Substitutions in a minibinder against a BLUF domain protein

The target is a BLUF domain-containing protein from Hyphomicrobiales.

Target sequence: MAVRLVYASKLASGVKSSDIDAIAATSADRNARRGITGILALDGDHVCQILEGPDADVSSLFDTIIKDRRHEGVVELHRTPIDRPRFAGWGMARRPMIDVVMMAYAD

Starting binder sequence: MSQYSLLSIAMIVYKPNKNLSKEEQKKVVRKTLYKVLKAMYPGLTDEEIEKTIDEVMEALDKLIENQ

Co-folded model of the target and the binder:
């Protein structure tokens, strides 16, 4: 049982895009073991991320994201059950913001 | 937040609610944009937030009309 969760947030003061790349690198193995994939987009200090995977694991990760001091103003935009993840094999890919919009529209 | 980012958020929220009327979808979008602006920019007044939302909704309306 898989879910797609989309959220937006704002990077905390002093957090740079290179810090986001480092976070992605340190969490990639854990996400892969949990079956979590998706895309993350930045526009300035604003983040939009799609998370796909097992409902329990995505929800647990999102709870961690809400508590993370490296960003603020986390808002869930959309959560929907899905038959199969669209980003399987992609890991957590950093993509332009337009790709986040297009993926939301593809459904 | 740039208008591009806010319009992208509006599109993300608008599309998945296809089982609602267009006016109901727009209400969800406005509500979500308010939450986003308040959470990310808590120092903004409601007046400033509403002006920004109005601008984003105008851009969204143009996209919807061109479909």

Every structure and every effect on binding described here comes from computation, not from experiment.

1. Problem: Does S5A compromise predicted binding relative to the reference, initially the starting design? Solution: No, it roughly matches it. Ser5, in the binder's first helix, hydrogen-bonds to target Asp43, whereas alanine has no hydroxyl and only grazes that residue. The bond appears dispensable. The reference is unchanged.

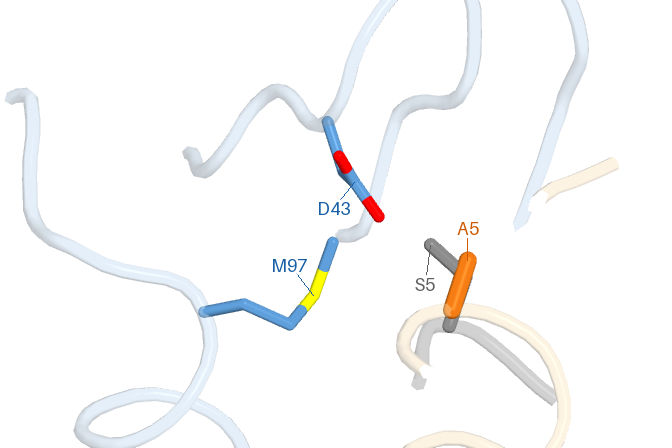
S5A beside target Asp43 and Met97, with the old side chain gray, the new one orange and target residues blue. Throughout, dashed lines are the polar contacts of just the one model drawn; the text counts only contacts that most of the models share.

2. Problem: What does M11Y do to the binder's affinity for the target? Solution: Nothing meaningful; predicted affinity holds steady. Met11, in the first helix, lies against target Val101 and Tyr105, and tyrosine keeps only Val101. Elsewhere, binder Ser5 and Pro16 gain target His46 and Tyr105 respectively, while binder Ile12 loses target Ala104. These shifts may cancel out. Met11 stays.

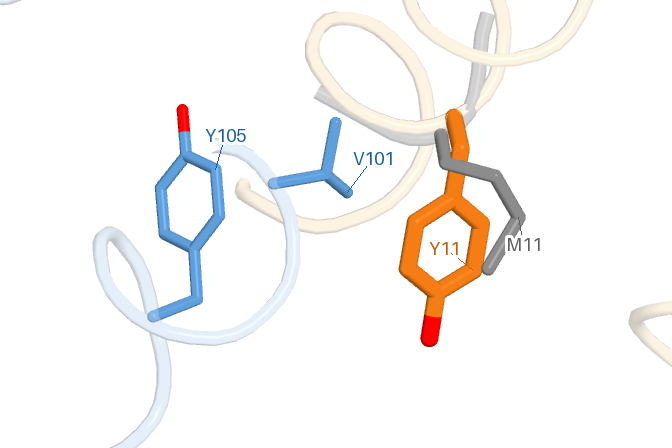
M11Y with target Val101 and Tyr105.

3. Problem: How would you characterise the impact of I12A on the bound state? Solution: The modelled bound state is greatly destabilised. Binder Ile12 reaches from the first helix into a hydrophobic patch of target Val6, Leu77, Val101 and Ala104. With alanine, the binder cannot be placed reliably, probably because a methyl group leaves this patch unfilled. Ile12 is kept.

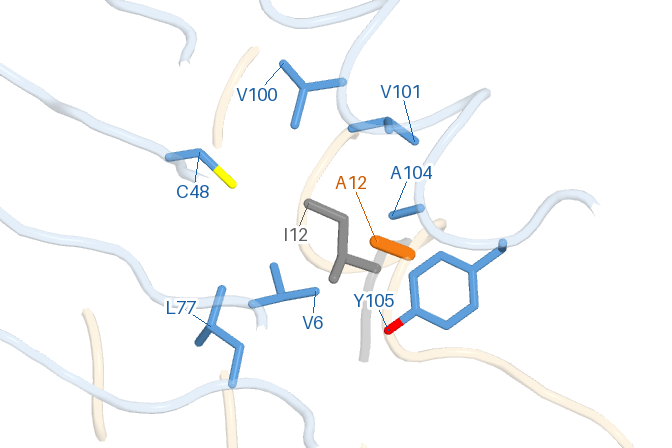
I12A among target Val6, Leu77, Val101 and Ala104.

4. Problem: How does P16A alter the way the binder recognises the target? Solution: Predicted recognition improves. Pro16, in the binder's first helix, rests against target His78. Alanine keeps that contact, adds a backbone hydrogen bond to it and meets target Tyr105. Binder Ile12 also shifts from target Leu77 and Ala104 to Tyr105. Removing proline's rigid ring may let the helix settle more comfortably. This variant becomes the reference.

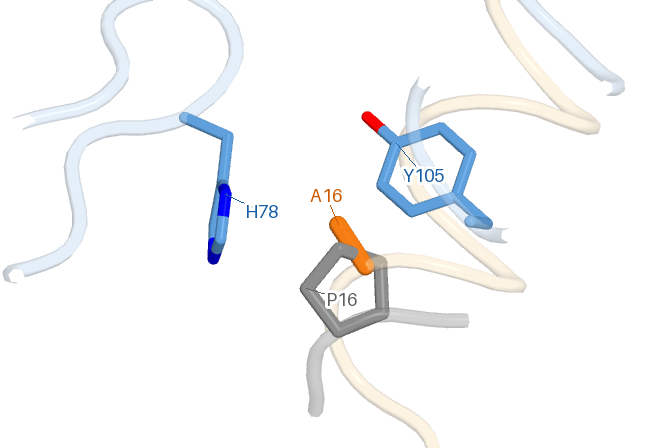
P16A with target His78 and Tyr105.

5. Problem: In your opinion, does S5K push the binder's affinity up or down? Solution: Sharply down, by prediction. In the reference, binder Ser5 hydrogen-bonds to target Asp43 and His46; with lysine, no dependable complex emerges. A positive charge might seem to suit Asp43, but since alanine was tolerated earlier, the likely difficulty is room for a long side chain. Ser5 remains.

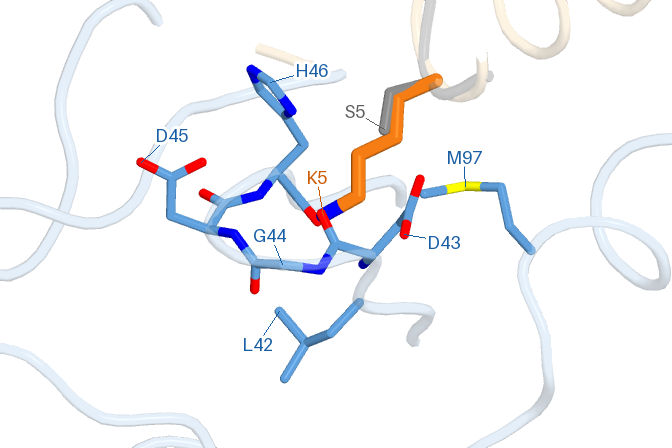
S5K laid onto the earlier design's pose, near target Asp43, Asp45 and His46.

6. Problem: Does A16L compromise binding relative to the reference? Solution: Yes, it is predicted to. Leucine at binder position 16 touches target Val6 and His78 but gives up alanine's backbone hydrogen bond and Tyr105 contact. Binder Ile12 loses Tyr105 too, although binder Met40 gains target His46. The added bulk may prevent a close approach. Ala16 stays.

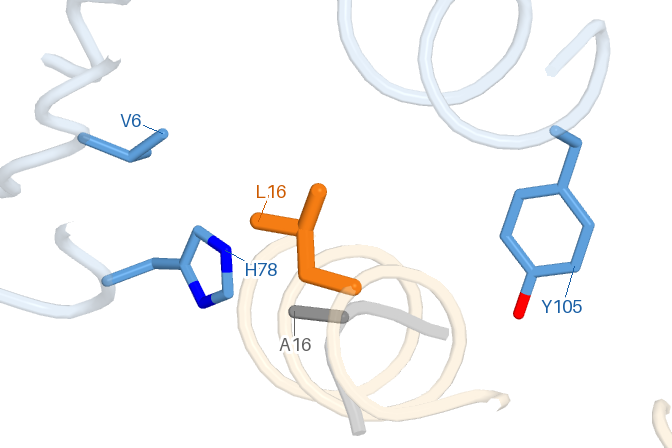
A16L with target Val6, His78 and Tyr105.

7. Problem: What does A16Q do to affinity for the target? Solution: It lowers the predicted affinity. Glutamine still touches target His78, but alanine's backbone hydrogen bond disappears, and binder positions 12 and 16 both lose target Tyr105. A polar and a nonpolar replacement now behave alike, suggesting that size matters more here than polarity. Ala16 is retained.

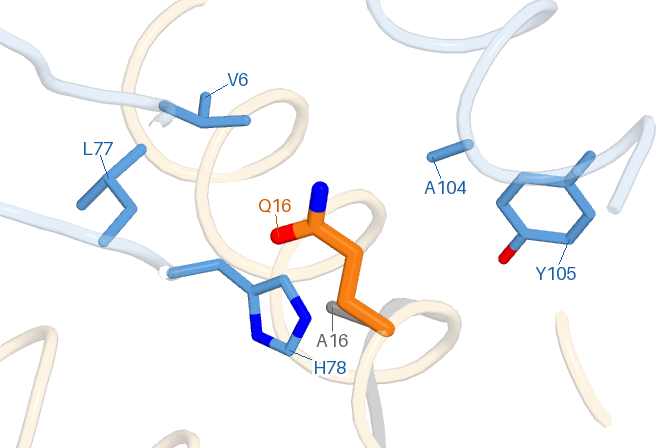
A16Q near target Leu77, His78 and Tyr105.

8. Problem: How would you characterise the impact of V36L on the bound state? Solution: It is strongly destabilised in the model. Position 36, in the binder's second helix, contacts target Val75 as either valine or leucine. Elsewhere, target His46 trades binder Ser5 packing for Met40, and the salt bridge from binder Lys18 to target Asp107 breaks. The local contact does not explain so large a loss; perhaps the longer side chain displaces the binder. Val36 stays.

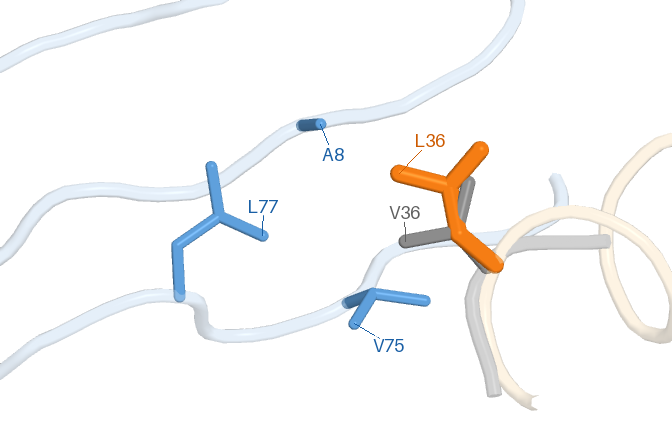
V36L with target Ala8, Val75 and Leu77.

9. Problem: How does Y41L alter recognition of the target? Solution: Predicted recognition worsens. Tyr41, in the loop after the binder's second helix, leans on target Lys10 and His46 and hydrogen-bonds to the latter. Leucine makes no lasting contact, and binder Lys18 loses its salt bridge. Tyrosine's reach and hydroxyl both seem useful, and it is kept.

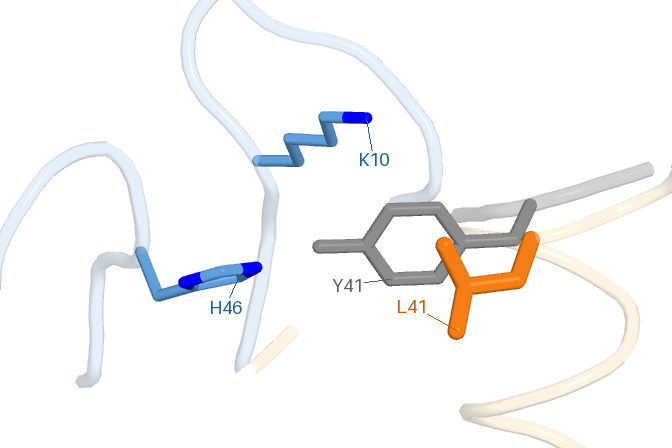
Y41L with target Lys10 and His46.

10. Problem: Would you say S8Q pushes affinity up or down? Solution: Neither direction, the prediction suggests. Ser8, in the binder's first helix, only brushes target Met97 and Val101. Glutamine settles against Met97, and binder Thr32 gains target Leu77, but a polar amide presumably earns little on this nonpolar surface. The reference stands.

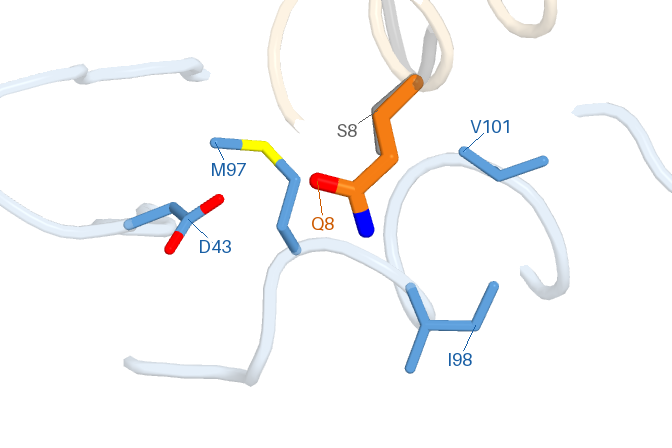
S8Q near target Met97, Ile98 and Val101.

11. Problem: Do I9M, K35M and M40L together compromise binding? Solution: Yes, severely, as computed. In the reference, first-helix Ile9 contacts target Ala8 and Leu77. In the binder's second helix, Lys35 skims target Val75, while Met40 lies along target Ala8, Ser9, Lys10 and Gly73. The variant has no credible bound arrangement. Altered shapes at positions 9 and 40 are plausible causes, but no substitution can be singled out. None is kept.

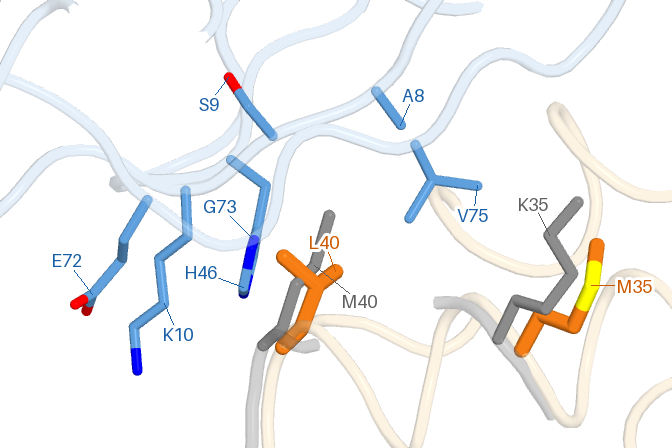
M40L and K35M near target Ala8, Ser9, Lys10, Gly73 and Val75.

12. Problem: What does S8I do to the binder's affinity? Solution: It raises the predicted affinity. Where serine hardly reached the target, isoleucine nestles against target Met97 and Ile98, and binder Ile12 regains target Leu77. Since glutamine brought no benefit, hydrophobic bulk rather than mere length seems to suit this target helix. This variant is the new reference.

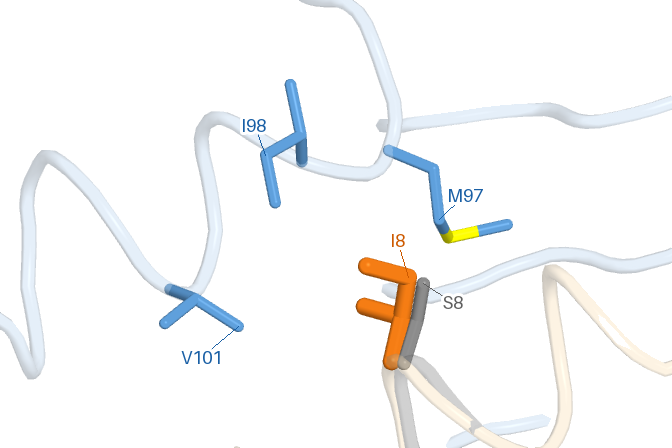
S8I with target Met97, Ile98 and Val101.

13. Problem: How would you characterise the joint impact of I8S, K15R and T32I? Solution: The modelled bound state is destabilised. Binder Ser8 keeps target Met97 but loses Ile98. In the first helix, Lys15 lay against target Val101 and Tyr105; arginine instead contacts Val101 and Met102 and hydrogen-bonds to their backbone. Second-helix position 32 stays marginal near target Leu77. Despite some gains elsewhere, binder Ile12 loses Leu77 and Tyr105. Reversing the helpful S8I probably contributes, while the other effects remain unresolved. The reference holds.

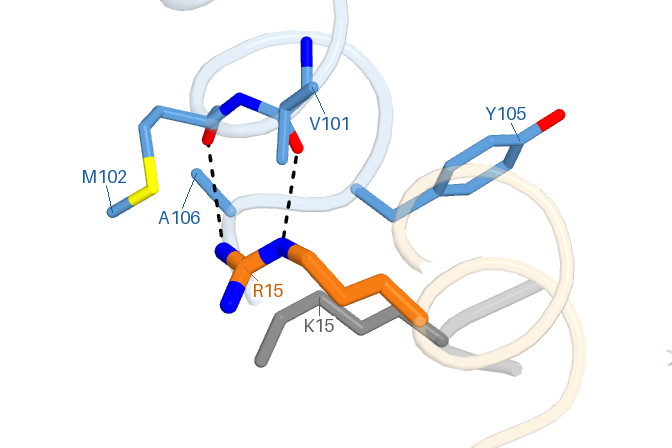
K15R with target Val101, Met102 and Tyr105.

14. Problem: How do K22E, V29A and M40Q alter recognition? Solution: Recognition is predicted to improve. Positions 22 and 29, in the binder's second helix, make no persistent target contact before or after. Gln40 keeps methionine's contacts with target Ser9 and Lys10, including the backbone hydrogen bond to Lys10, and trades target Ala8 for Gly73, hydrogen-bonding to its backbone. Binder Ser5 loses its hydrogen bond to target His46. An amide suits exposed backbone, but M40Q is not tested alone, so the credit belongs to the set. All three enter the reference.

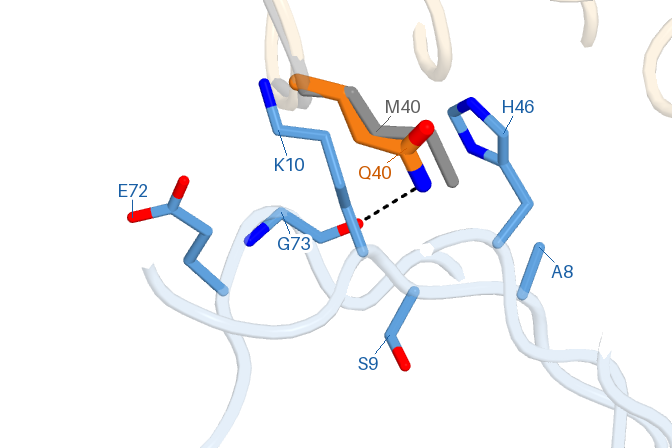
M40Q with target Ser9, Lys10 and Gly73.

15. Problem: Do you think I8V, I12V and V36I push affinity up or down? Solution: Far down, according to the model. Binder position 8 exchanges target Ile98 for Val101. Position 12 keeps target Val100 and gains Val101 but loses Leu77 and Tyr105, while Ile36 adds Leu77 to its Val75 contact. Shrinking position 12 and enlarging position 36 each fared badly before, so either could contribute. The reference is unchanged.

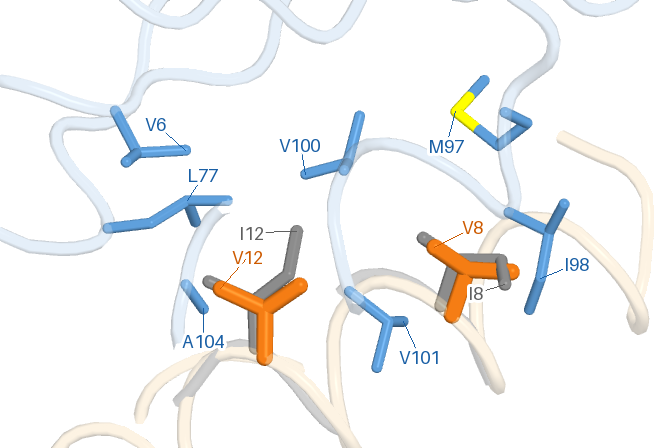
I12V and I8V near target Leu77, Met97, Ile98, Val100 and Val101.

16. Problem: Does S2N compromise binding relative to the reference? Solution: No, predicted binding is about equal. Ser2, in the binder's N-terminal loop, has only glancing contact with target Asp43 and His46. Asparagine hydrogen-bonds to Asp43 and rests on His46, but binder Val13 loses target Leu77 and binder Tyr41 loses target Lys10, possibly offsetting the gain. Ser2 stays.

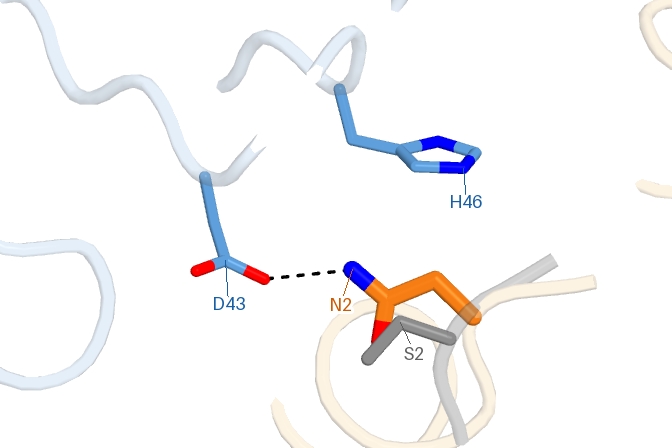
S2N with target Asp43 and His46.

17. Problem: What do A16V, K18P and Y41H do to affinity? Solution: They lower the predicted affinity greatly. Binder Val16 keeps alanine's contacts with target His78 and Tyr105, but proline at loop position 18 abolishes the salt bridge to target Asp107. His41 scarcely reaches target Lys10 and His46, losing tyrosine's hydrogen bond. Binder Ile12 and Val13 also lose target Tyr105 and Leu77 respectively. Each substitution could contribute, and none is carried forward.

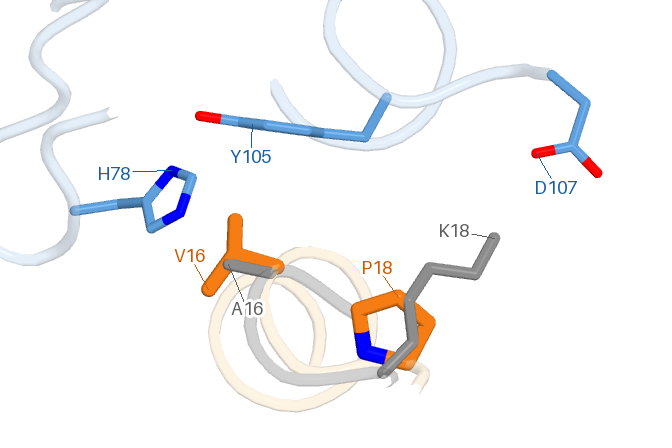
A16V and K18P with target His78, Tyr105 and Asp107.

The best design overall is variant 14, which carries S8I, P16A, K22E, V29A and M40Q. Its modelled interface is confident, and it is predicted to bind far better than the starting design.

Final binder sequence: MSQYSLLIIAMIVYKANKNLSEEEQKKVARKTLYKVLKAQYPGLTDEEIEKTIDEVMEALDKLIENQ

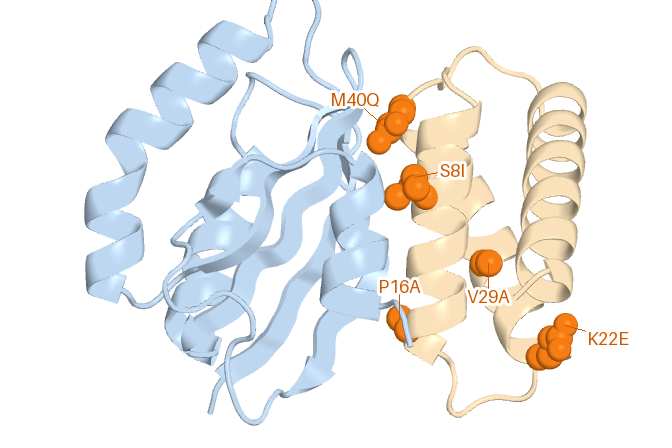
The final complex, with the target pale blue, the binder pale orange and side chains that differ from the start as orange spheres.

For this target, the predictions favor a hydrophobic face on the binder's first helix. Ile8 covers target Met97 and Ile98, Ile12 meets target Leu77, Val100 and Tyr105, and binder Ile9 and Val13 add contacts around Leu77. They favor small residues where space seems tight: serine or alanine at binder position 5 near target Asp43, alanine at 16 beside target His78, and valine at 36 against target Val75.

Polar contacts complete the favored interface. Binder Tyr41 hydrogen-bonds to target His46, binder Lys18 pairs with target Asp107, and binder Gln40 bonds to the backbone of target Gly73, though the last two are never tested alone. The predictions argue against shrinking Ile12, replacing Tyr41 with leucine, or placing larger side chains at binder positions 5, 16 and 36.